# Substitutions in a minibinder against transposase YdaD

Target, transposase YdaD from Actinomycetes (possibly a single domain): MDLSFFQSQTAQKLRAEGRAEGREEGREEGRAQARREDVLLLLDHRGVEVSEEERERVAGCRDLGTLDVWFARAVTAASAAEVLAGEVG

Starting minibinder, 82 residues: QSAKEIAKGFAETAVELRRRAEEALRKKGYSEEEAYEKASELTERIMGRAGELQIDLMRREGKPEEAKELEELLEEIEKAAQ

Co-folded model of the target and the binder:
């Protein structure tokens, strides 16, 4: 049995997986950017004051799980500090 | 904390969000009708996404019955807004 055949198929599979991972990472970053924008938009329209430091913290967050928690809190929170409080799992 | 309290907050926020967005659009020169339509579309997008995320958070926190109640309440709020 020719082992180079199996190695070639493995290499092709790894290259295809790399391309798919790149496209998925782009979609995830797009979702994160939309979430950052939605958090800030929601707080702004609600009249909740957001300091420059708090705005930068939202803009710099790359974790969708964290951004999801912040966005859900932003619906009812009385302050930006309340939105950003604590760690999220 | 309860689904009912959260749903009440969602309904209040939706009214406030639409009103502020509508005012901003009118200041930019949109007609009364266009401002209302665009503000309503923005509000539905934002609040719909927030609702989905709140429901998902409740499920992950092991509160599936409260998540279902919230989902039903938000659907009722959405229908009443039409």
């Amino acid at each position: 049995m020719d082992l180079s055949f199996f190695q070639s198929q493995t290499a092709q599979k790894l290259r295809a997986e790399g391309r798919a991972e790149g496209r998925e990472e782009g979609r995830e970053e797009g979702r994160a950017q939309a979430r950052r924008e939605d958090v800030l938009l929601l707080l702004d329209h609600r009249g909740v004051e957001v300091s420059e430091e708090e705005r930068e913290r939202v803009a710099g967050c790359r974790d969708l799980g964290t951004l999801d928690v912040w966005f859900a809190r932003a619906v009812t929170a009385a302050s930006a500090a309340e939105v950003l409080a604590g760690e999220v799992g | 904390q309860s689904a009912k309290e959260i749903a009440k907050g969602f309904a209040e926020t939706a009214v406030e969000l639409r009103r502020r967005a509508e005012e901003a659009l009118r200041k930019k020169g949109y007609s009364e009708e266009e401002a209302y339509e665009k503000a309503s579309e923005l509000t539905e997008r934002i609040m719909g996404r927030a609702g989905e995320l709140q429901i998902d958070l409740m499920r992950r926190e092991g509160k599936p019955e409260e998540a279902k109640e919230l989902e039903e309440l938000l659907e009722e709020i959405e229908k009443a807004a039409q």

The site was a mostly helical surface, with target L41, L42, F71 and V75 forming a hydrophobic patch bordered by R35, D38, H45, R46 and D68. The binder's first helix lay along target H45, R46 and V75, while its second crossed L41, L42 and F71 and extended to D68, V69 and A72.

All structures and binding effects described here were computed, not measured. Each trial changed one binder residue in the parent sequence, the best design up to that point.

## Trial 1: T13->M

With T13->M in the first helix, predicted binding was weaker. Threonine had rested against target R46 and V75 and hydrogen-bonded to the V75 backbone. The variant could not be placed reliably on the target. Methionine is longer and has no hydroxyl, so either crowding or loss of that bond may have been responsible.

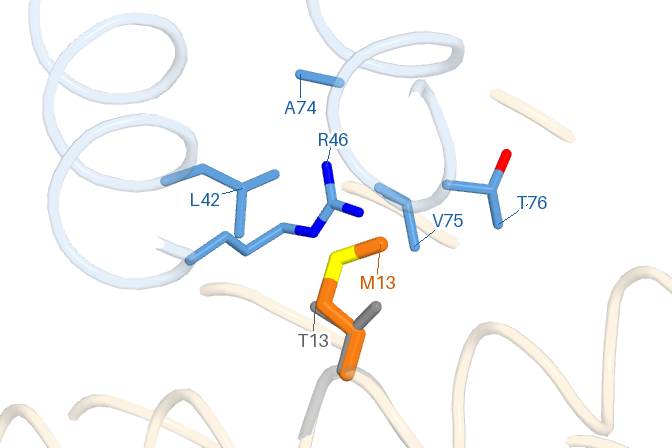
T13->M near target R46, V75 and T76, with the variant laid onto the earlier design's pose (old side chain gray, new one orange, target residues blue). In every panel, a dashed line is a polar contact in that particular model; the text counts only contacts that most of the models share.

## Trial 2: L53->I

L53->I, in the second helix, made predicted binding much stronger. Isoleucine met the same target residues as leucine had: R35, D68 and F71. The binder shifted, however. Its R20 moved from packing against target H45 to R46, its R49 settled against D38, and its D56 approached the like-charged D68.

Isoleucine branches closer to the backbone, and that shape may have seated the helix better beside the F71 ring. This variant became the parent sequence.

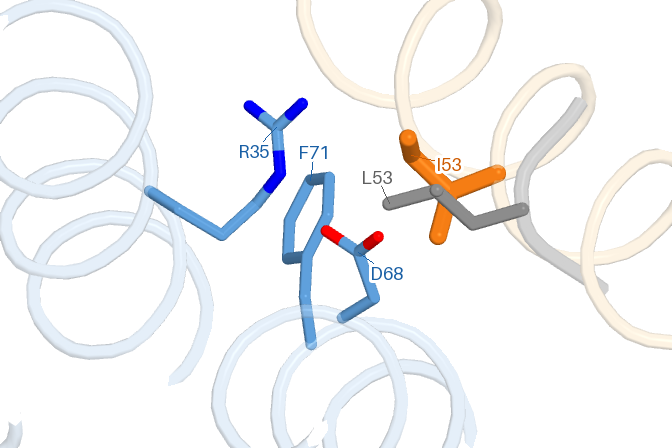
L53->I beside target R35, D68 and F71.

## Trial 3: I46->M

The I46->M variant was predicted to bind more weakly. Isoleucine, on the second helix, had occupied the hydrophobic patch of target L41, L42 and F71. Methionine kept those partners and also reached D38, while binder R49 lost its packing against D38 and R20 slipped back toward H45. A longer, more flexible chain probably fitted the patch less snugly.

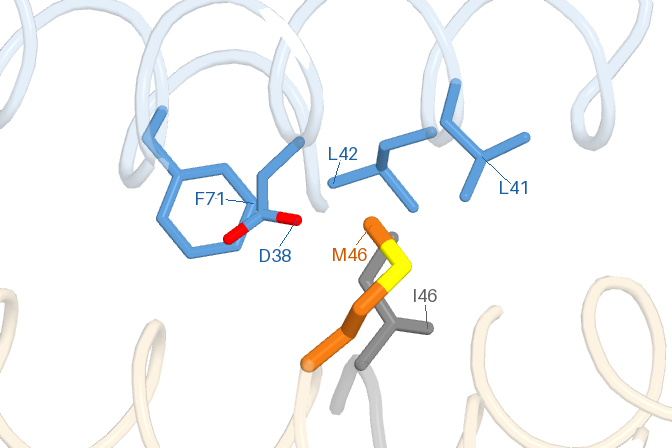
I46->M among target D38, L41, L42 and F71.

## Trial 4: G9->Y

Predicted binding was much weaker after G9->Y in the first helix. Glycine had only grazed target T76, whereas tyrosine pressed against it. Although binder M47 gained contact with target V75, binder I46 lost L42, and R20 and R49 rearranged. The ring may have wedged into a gap too narrow for it.

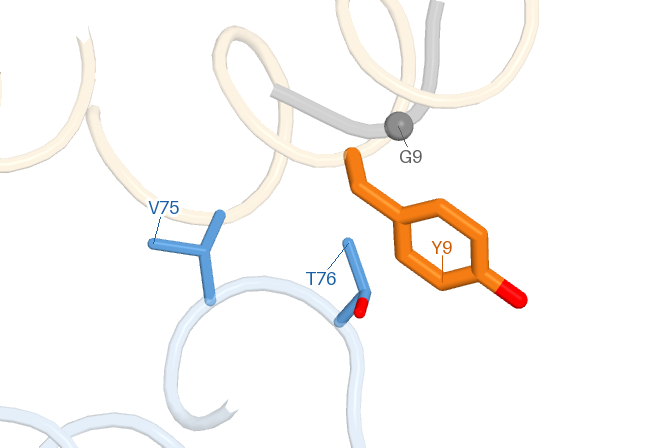
G9->Y beside target V75 and T76.

## Trial 5: T13->F

T13->F left predicted binding much weaker. In place of threonine's fit against target R46 and V75, the model offered no dependable arrangement of the complex. Like methionine, phenylalanine adds bulk and cannot supply the hydroxyl's hydrogen bond to the V75 backbone. Its rigid ring may have been harder still to accommodate.

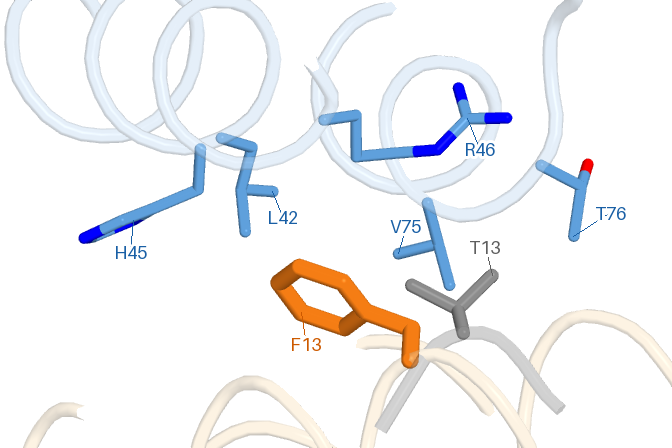
T13->F near target H45, R46, V75 and T76.

## Trial 6: L57->F

With L57->F in the second helix, the design was predicted to bind much more weakly. Leucine had lain against target D68 and V69, but phenylalanine found no consistent partner. Binder R60 also lost its salt bridge to D68, and a new bridge from binder R45 to target D38 did not compensate. The ring was probably the wrong size or shape for this spot.

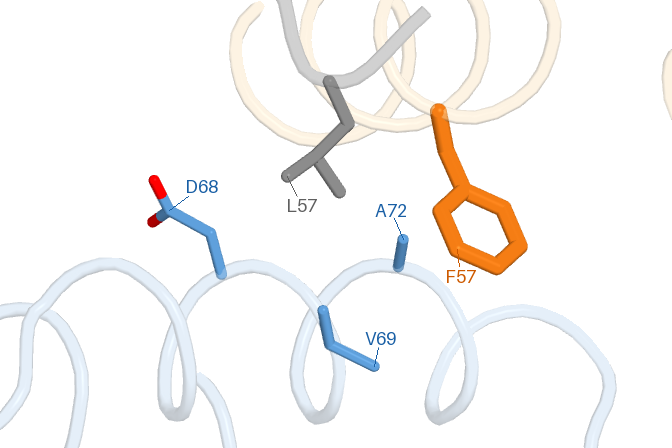
L57->F near target D68, V69 and A72.

## Trial 7: L42->T

Substituting L42->T in the binder's second helix gave weaker predicted binding. Leucine had leaned on target H45, a contact that threonine did not maintain, and the bridge from binder R60 to target D68 disappeared too. The shorter, more polar side chain probably could not cover the histidine ring.

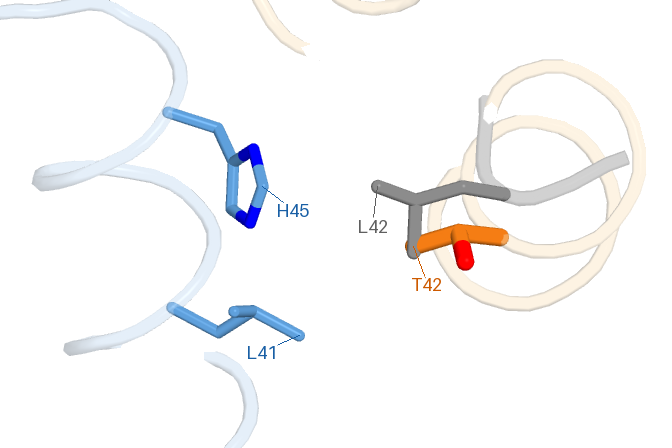
Binder L42->T near target L41 and H45.

## Trial 8: R60->K

R60->K left predicted binding about the same, and the parent sequence was retained. Arginine, on the second helix, had formed a salt bridge with target D68. Lysine kept the charge but made no lasting contact, and binder D56 no longer sat close to D68. Either the bridge was worth little, or relief of that repulsion offset its loss.

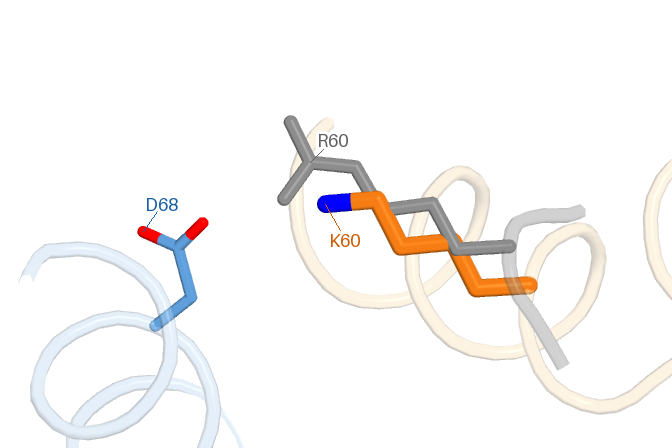
R60->K near target D68.

## Trial 9: I46->V

Predicted binding was weaker with I46->V. Valine still touched target F71 but no longer reached L41 or L42, and binder L57 and R60 lost hold of target D68. Since both the shorter valine and the longer methionine fell behind, the patch seemed to require isoleucine's combination of reach and branching.

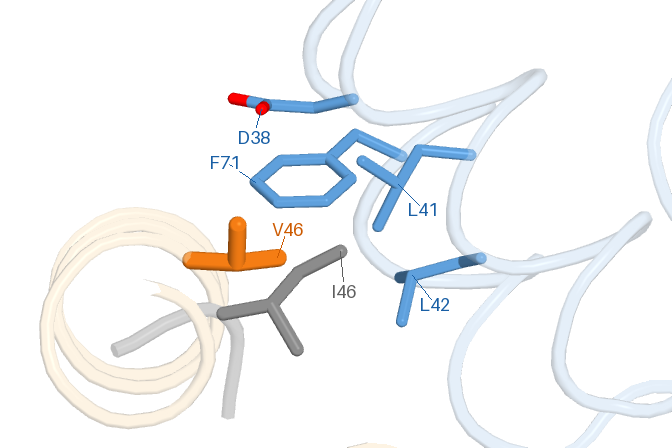
I46->V among target D38, L41, L42 and F71.

## Trial 10: R20->L

The first-helix substitution R20->L made predicted binding much weaker. Arginine had hydrogen-bonded to the backbone of target H45 and lain alongside R46. With leucine, the binder's placement became uncertain. Backbone carbonyls near the end of a helix are often free to accept hydrogen bonds, and leucine's side chain has none to donate, which may explain the loss.

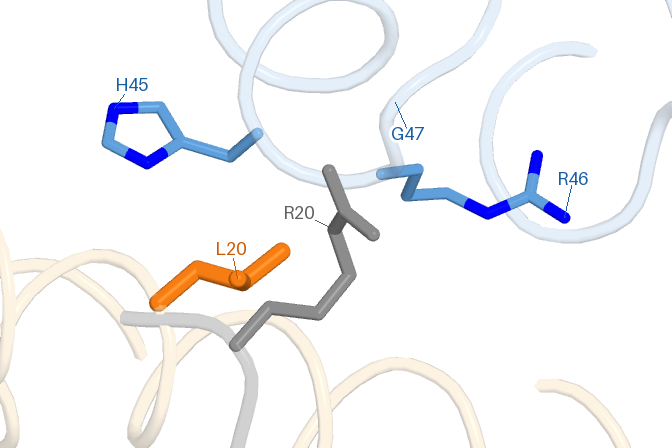
R20->L near target H45, R46 and G47.

## Trial 11: F10->A

The F10->A variant was predicted to bind much more weakly. Phenylalanine, on the first helix, had covered target V75, while alanine only brushed V75 and T76. The bridge from binder R60 to target D68 was also lost. Removing the ring probably left the hydrophobic valine exposed, and may have loosened the binder's own core.

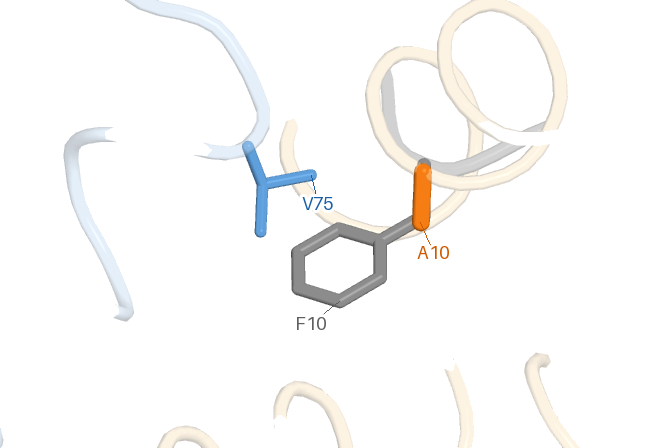
F10->A beside target V75.

## Trial 12: G9->A

After G9->A, predicted binding was much weaker. Alanine made firmer contact with target T76 than glycine had, but the binder shifted, and its R49 and L57 lost their packing against target D38 and D68, respectively. Alanine usually stabilizes a helix better than glycine does. That a methyl group was costly, as tyrosine had been, suggested there was almost no room here.

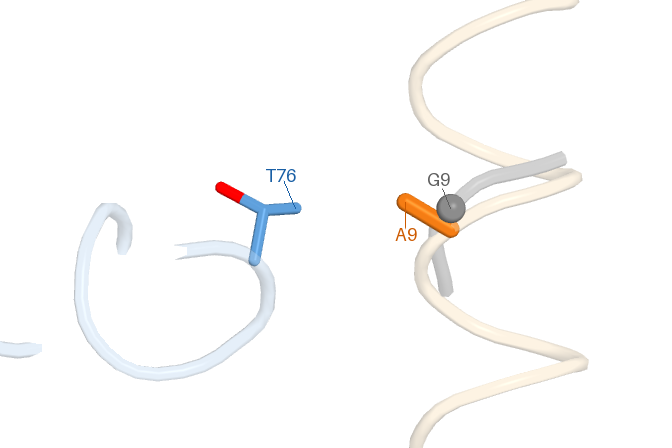
G9->A beside target T76.

## Trial 13: R60->A

R60->A resulted in weaker predicted binding. Alanine lost the salt bridge to target D68, and binder D56 and L57 both drew away from that residue. Lysine had lost the same bridge without a penalty, so the bridge alone did not explain the result. A long, positive side chain may have helped by balancing nearby acids or supporting L57.

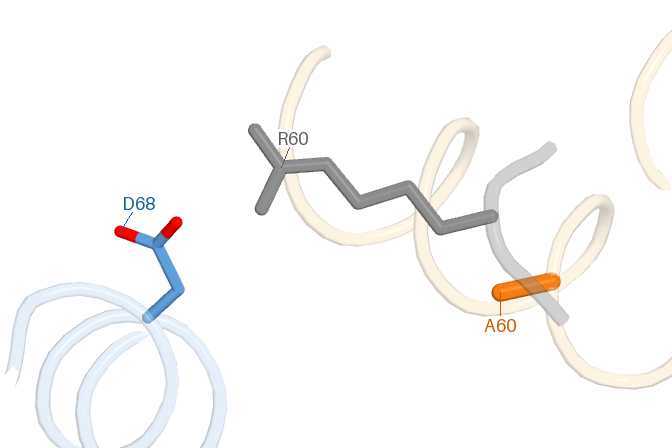
R60->A near target D68.

## Trial 14: A21->I

Predicted binding was essentially unchanged by A21->I in the first helix, and the substitution was not kept. Isoleucine turned alanine's glancing touch on target H45 into a fuller contact. Meanwhile, binder T13 lost contact with target R46, and binder I46 with F71. The gain and losses may have cancelled.

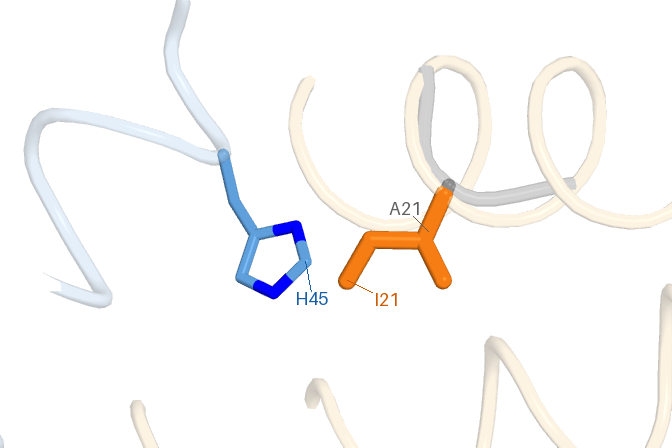
A21->I beside target H45.

## Trial 15: A24->K

With A24->K in the first helix, the design was predicted to bind more tightly. Alanine had made no regular contact with the target, and lysine just reached D44. So light a touch did not fully explain the gain, although a positive charge could attract the aspartate without close packing. The parent sequence now carried L53->I / A24->K.

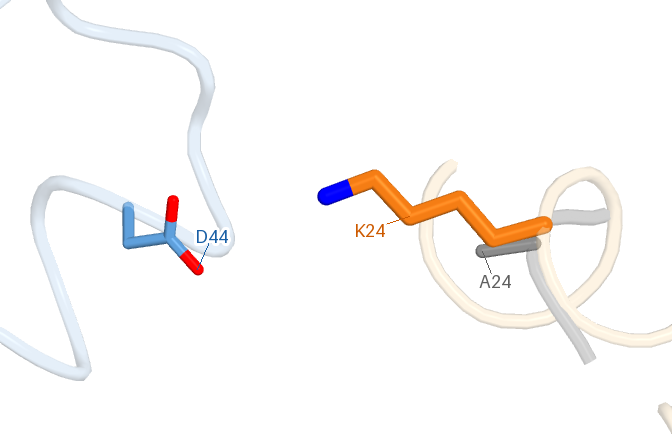
A24->K near target D44.

## Trial 16: R49->N

R49->N, in the second helix, made predicted binding weaker. Arginine had lain against target D38 and F71 and formed a salt bridge with D38, despite the nearby positive R35. Asparagine kept F71 and escaped that repulsion, but offered D38 only a neutral hydrogen bond.

Binder R45 formed a bridge to target D38, and K24 to D44, while binder L17 lost contact with R46. On balance, arginine's charge and reach appeared to be worth more than the new bridges.

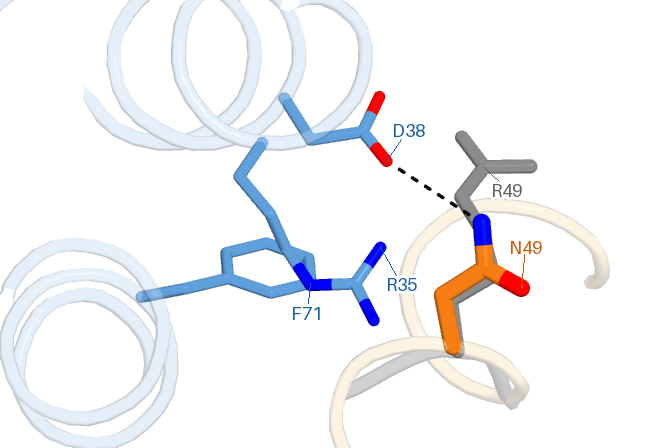
R49->N among target R35, D38 and F71.

## Trial 17: L57->I

The L57->I variant was predicted to bind about as tightly as the parent sequence, which stayed in place. Isoleucine preserved the contacts with target D68 and V69. Elsewhere, binder K24 paired with target D44 and L17 parted from R46. Given the earlier phenylalanine result, a medium-sized aliphatic chain seemed to matter more than its exact branching.

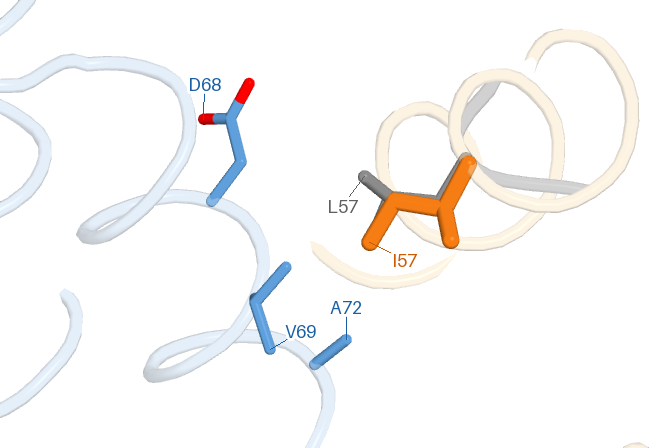
L57->I near target D68, V69 and A72.

## Trial 18: R20->K

Predicted binding was weaker with R20->K. Lysine still lay along target R46, but its hydrogen bond went to the backbone of R46 instead of H45. Binder L17 lost contact with R46, while K24 bridged to target D44. The penalty was smaller than with leucine, suggesting that a long, charged donor was useful and that arginine's broad guanidinium group fitted best.

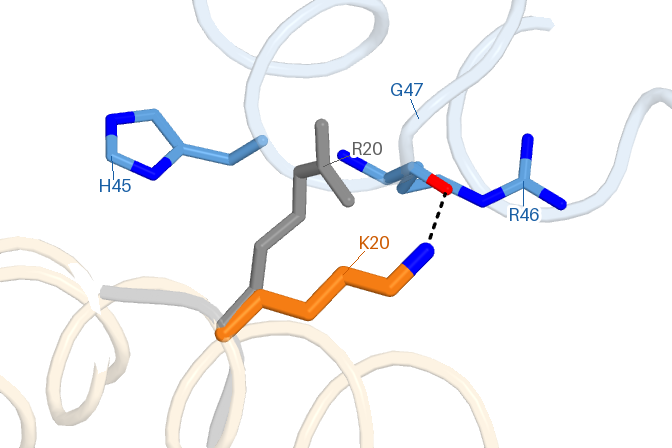
R20->K near target H45, R46 and G47, with the old binder laid onto the new pose.

## Trial 19: I6->L

The I6->L variant was predicted to bind more weakly. Neither side chain at this first-helix position kept contact with the target, and the only change at the interface was a salt bridge from binder K24 to target D44. The contacts did not account for the outcome; altered packing within the binder was one possibility.

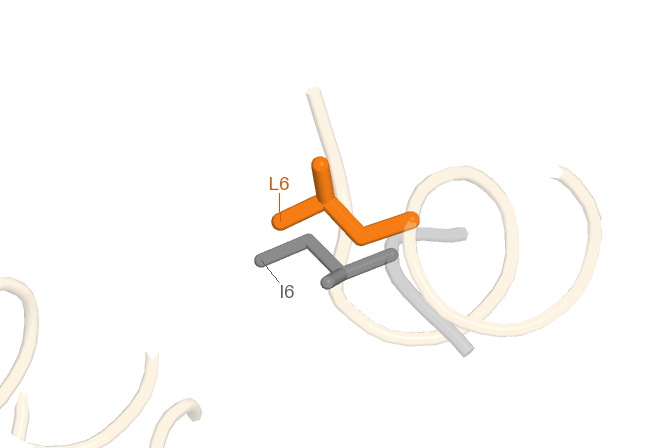
I6->L, with no target residue close enough to be drawn.

## The design with L53->I / A24->K

The best design overall carried L53->I / A24->K. Its interface was modelled with confidence, and its predicted binding was much stronger than that of the starting minibinder.

Final sequence: QSAKEIAKGFAETAVELRRRAEEKLRKKGYSEEEAYEKASELTERIMGRAGEIQIDLMRREGKPEEAKELEELLEEIEKAAQ

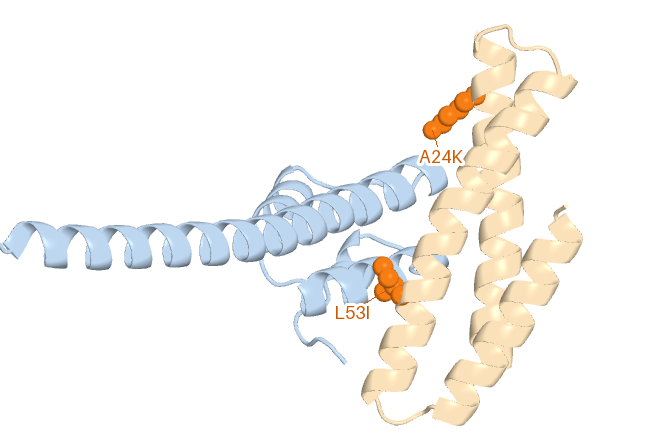
The final complex, with the target in pale blue, the binder in pale orange and the side chains that differ from the start as orange spheres.

## What this target wants from a binder

The predictions favored closely fitted hydrophobic side chains along the second helix: isoleucine at binder position 46 against target L41, L42 and F71, and isoleucine at 53 beside F71. Binder 42 did better with leucine against target H45, and 57 accepted leucine or isoleucine against D68 and V69. On the first helix, they favored phenylalanine at 10 over target V75, glycine at 9 facing T76, and isoleucine at 6, away from the interface.

Among polar residues, they favored binder T13 and R20, which bonded to the target backbone at V75 and H45. Positive charge suited the acidic rim, with binder R49 at target D38, K24 near D44, and arginine or lysine at 60 near D68.

The changes to avoid were a side chain at binder 9, hydrophobic bulk at 13, an aromatic ring at 57, shorter residues at 10, 20, 42, 46, 49 or 60, and methionine at 46. New contacts often came at the expense of existing ones, and predicted binding appeared to depend more on how both helices were seated than on any single added contact.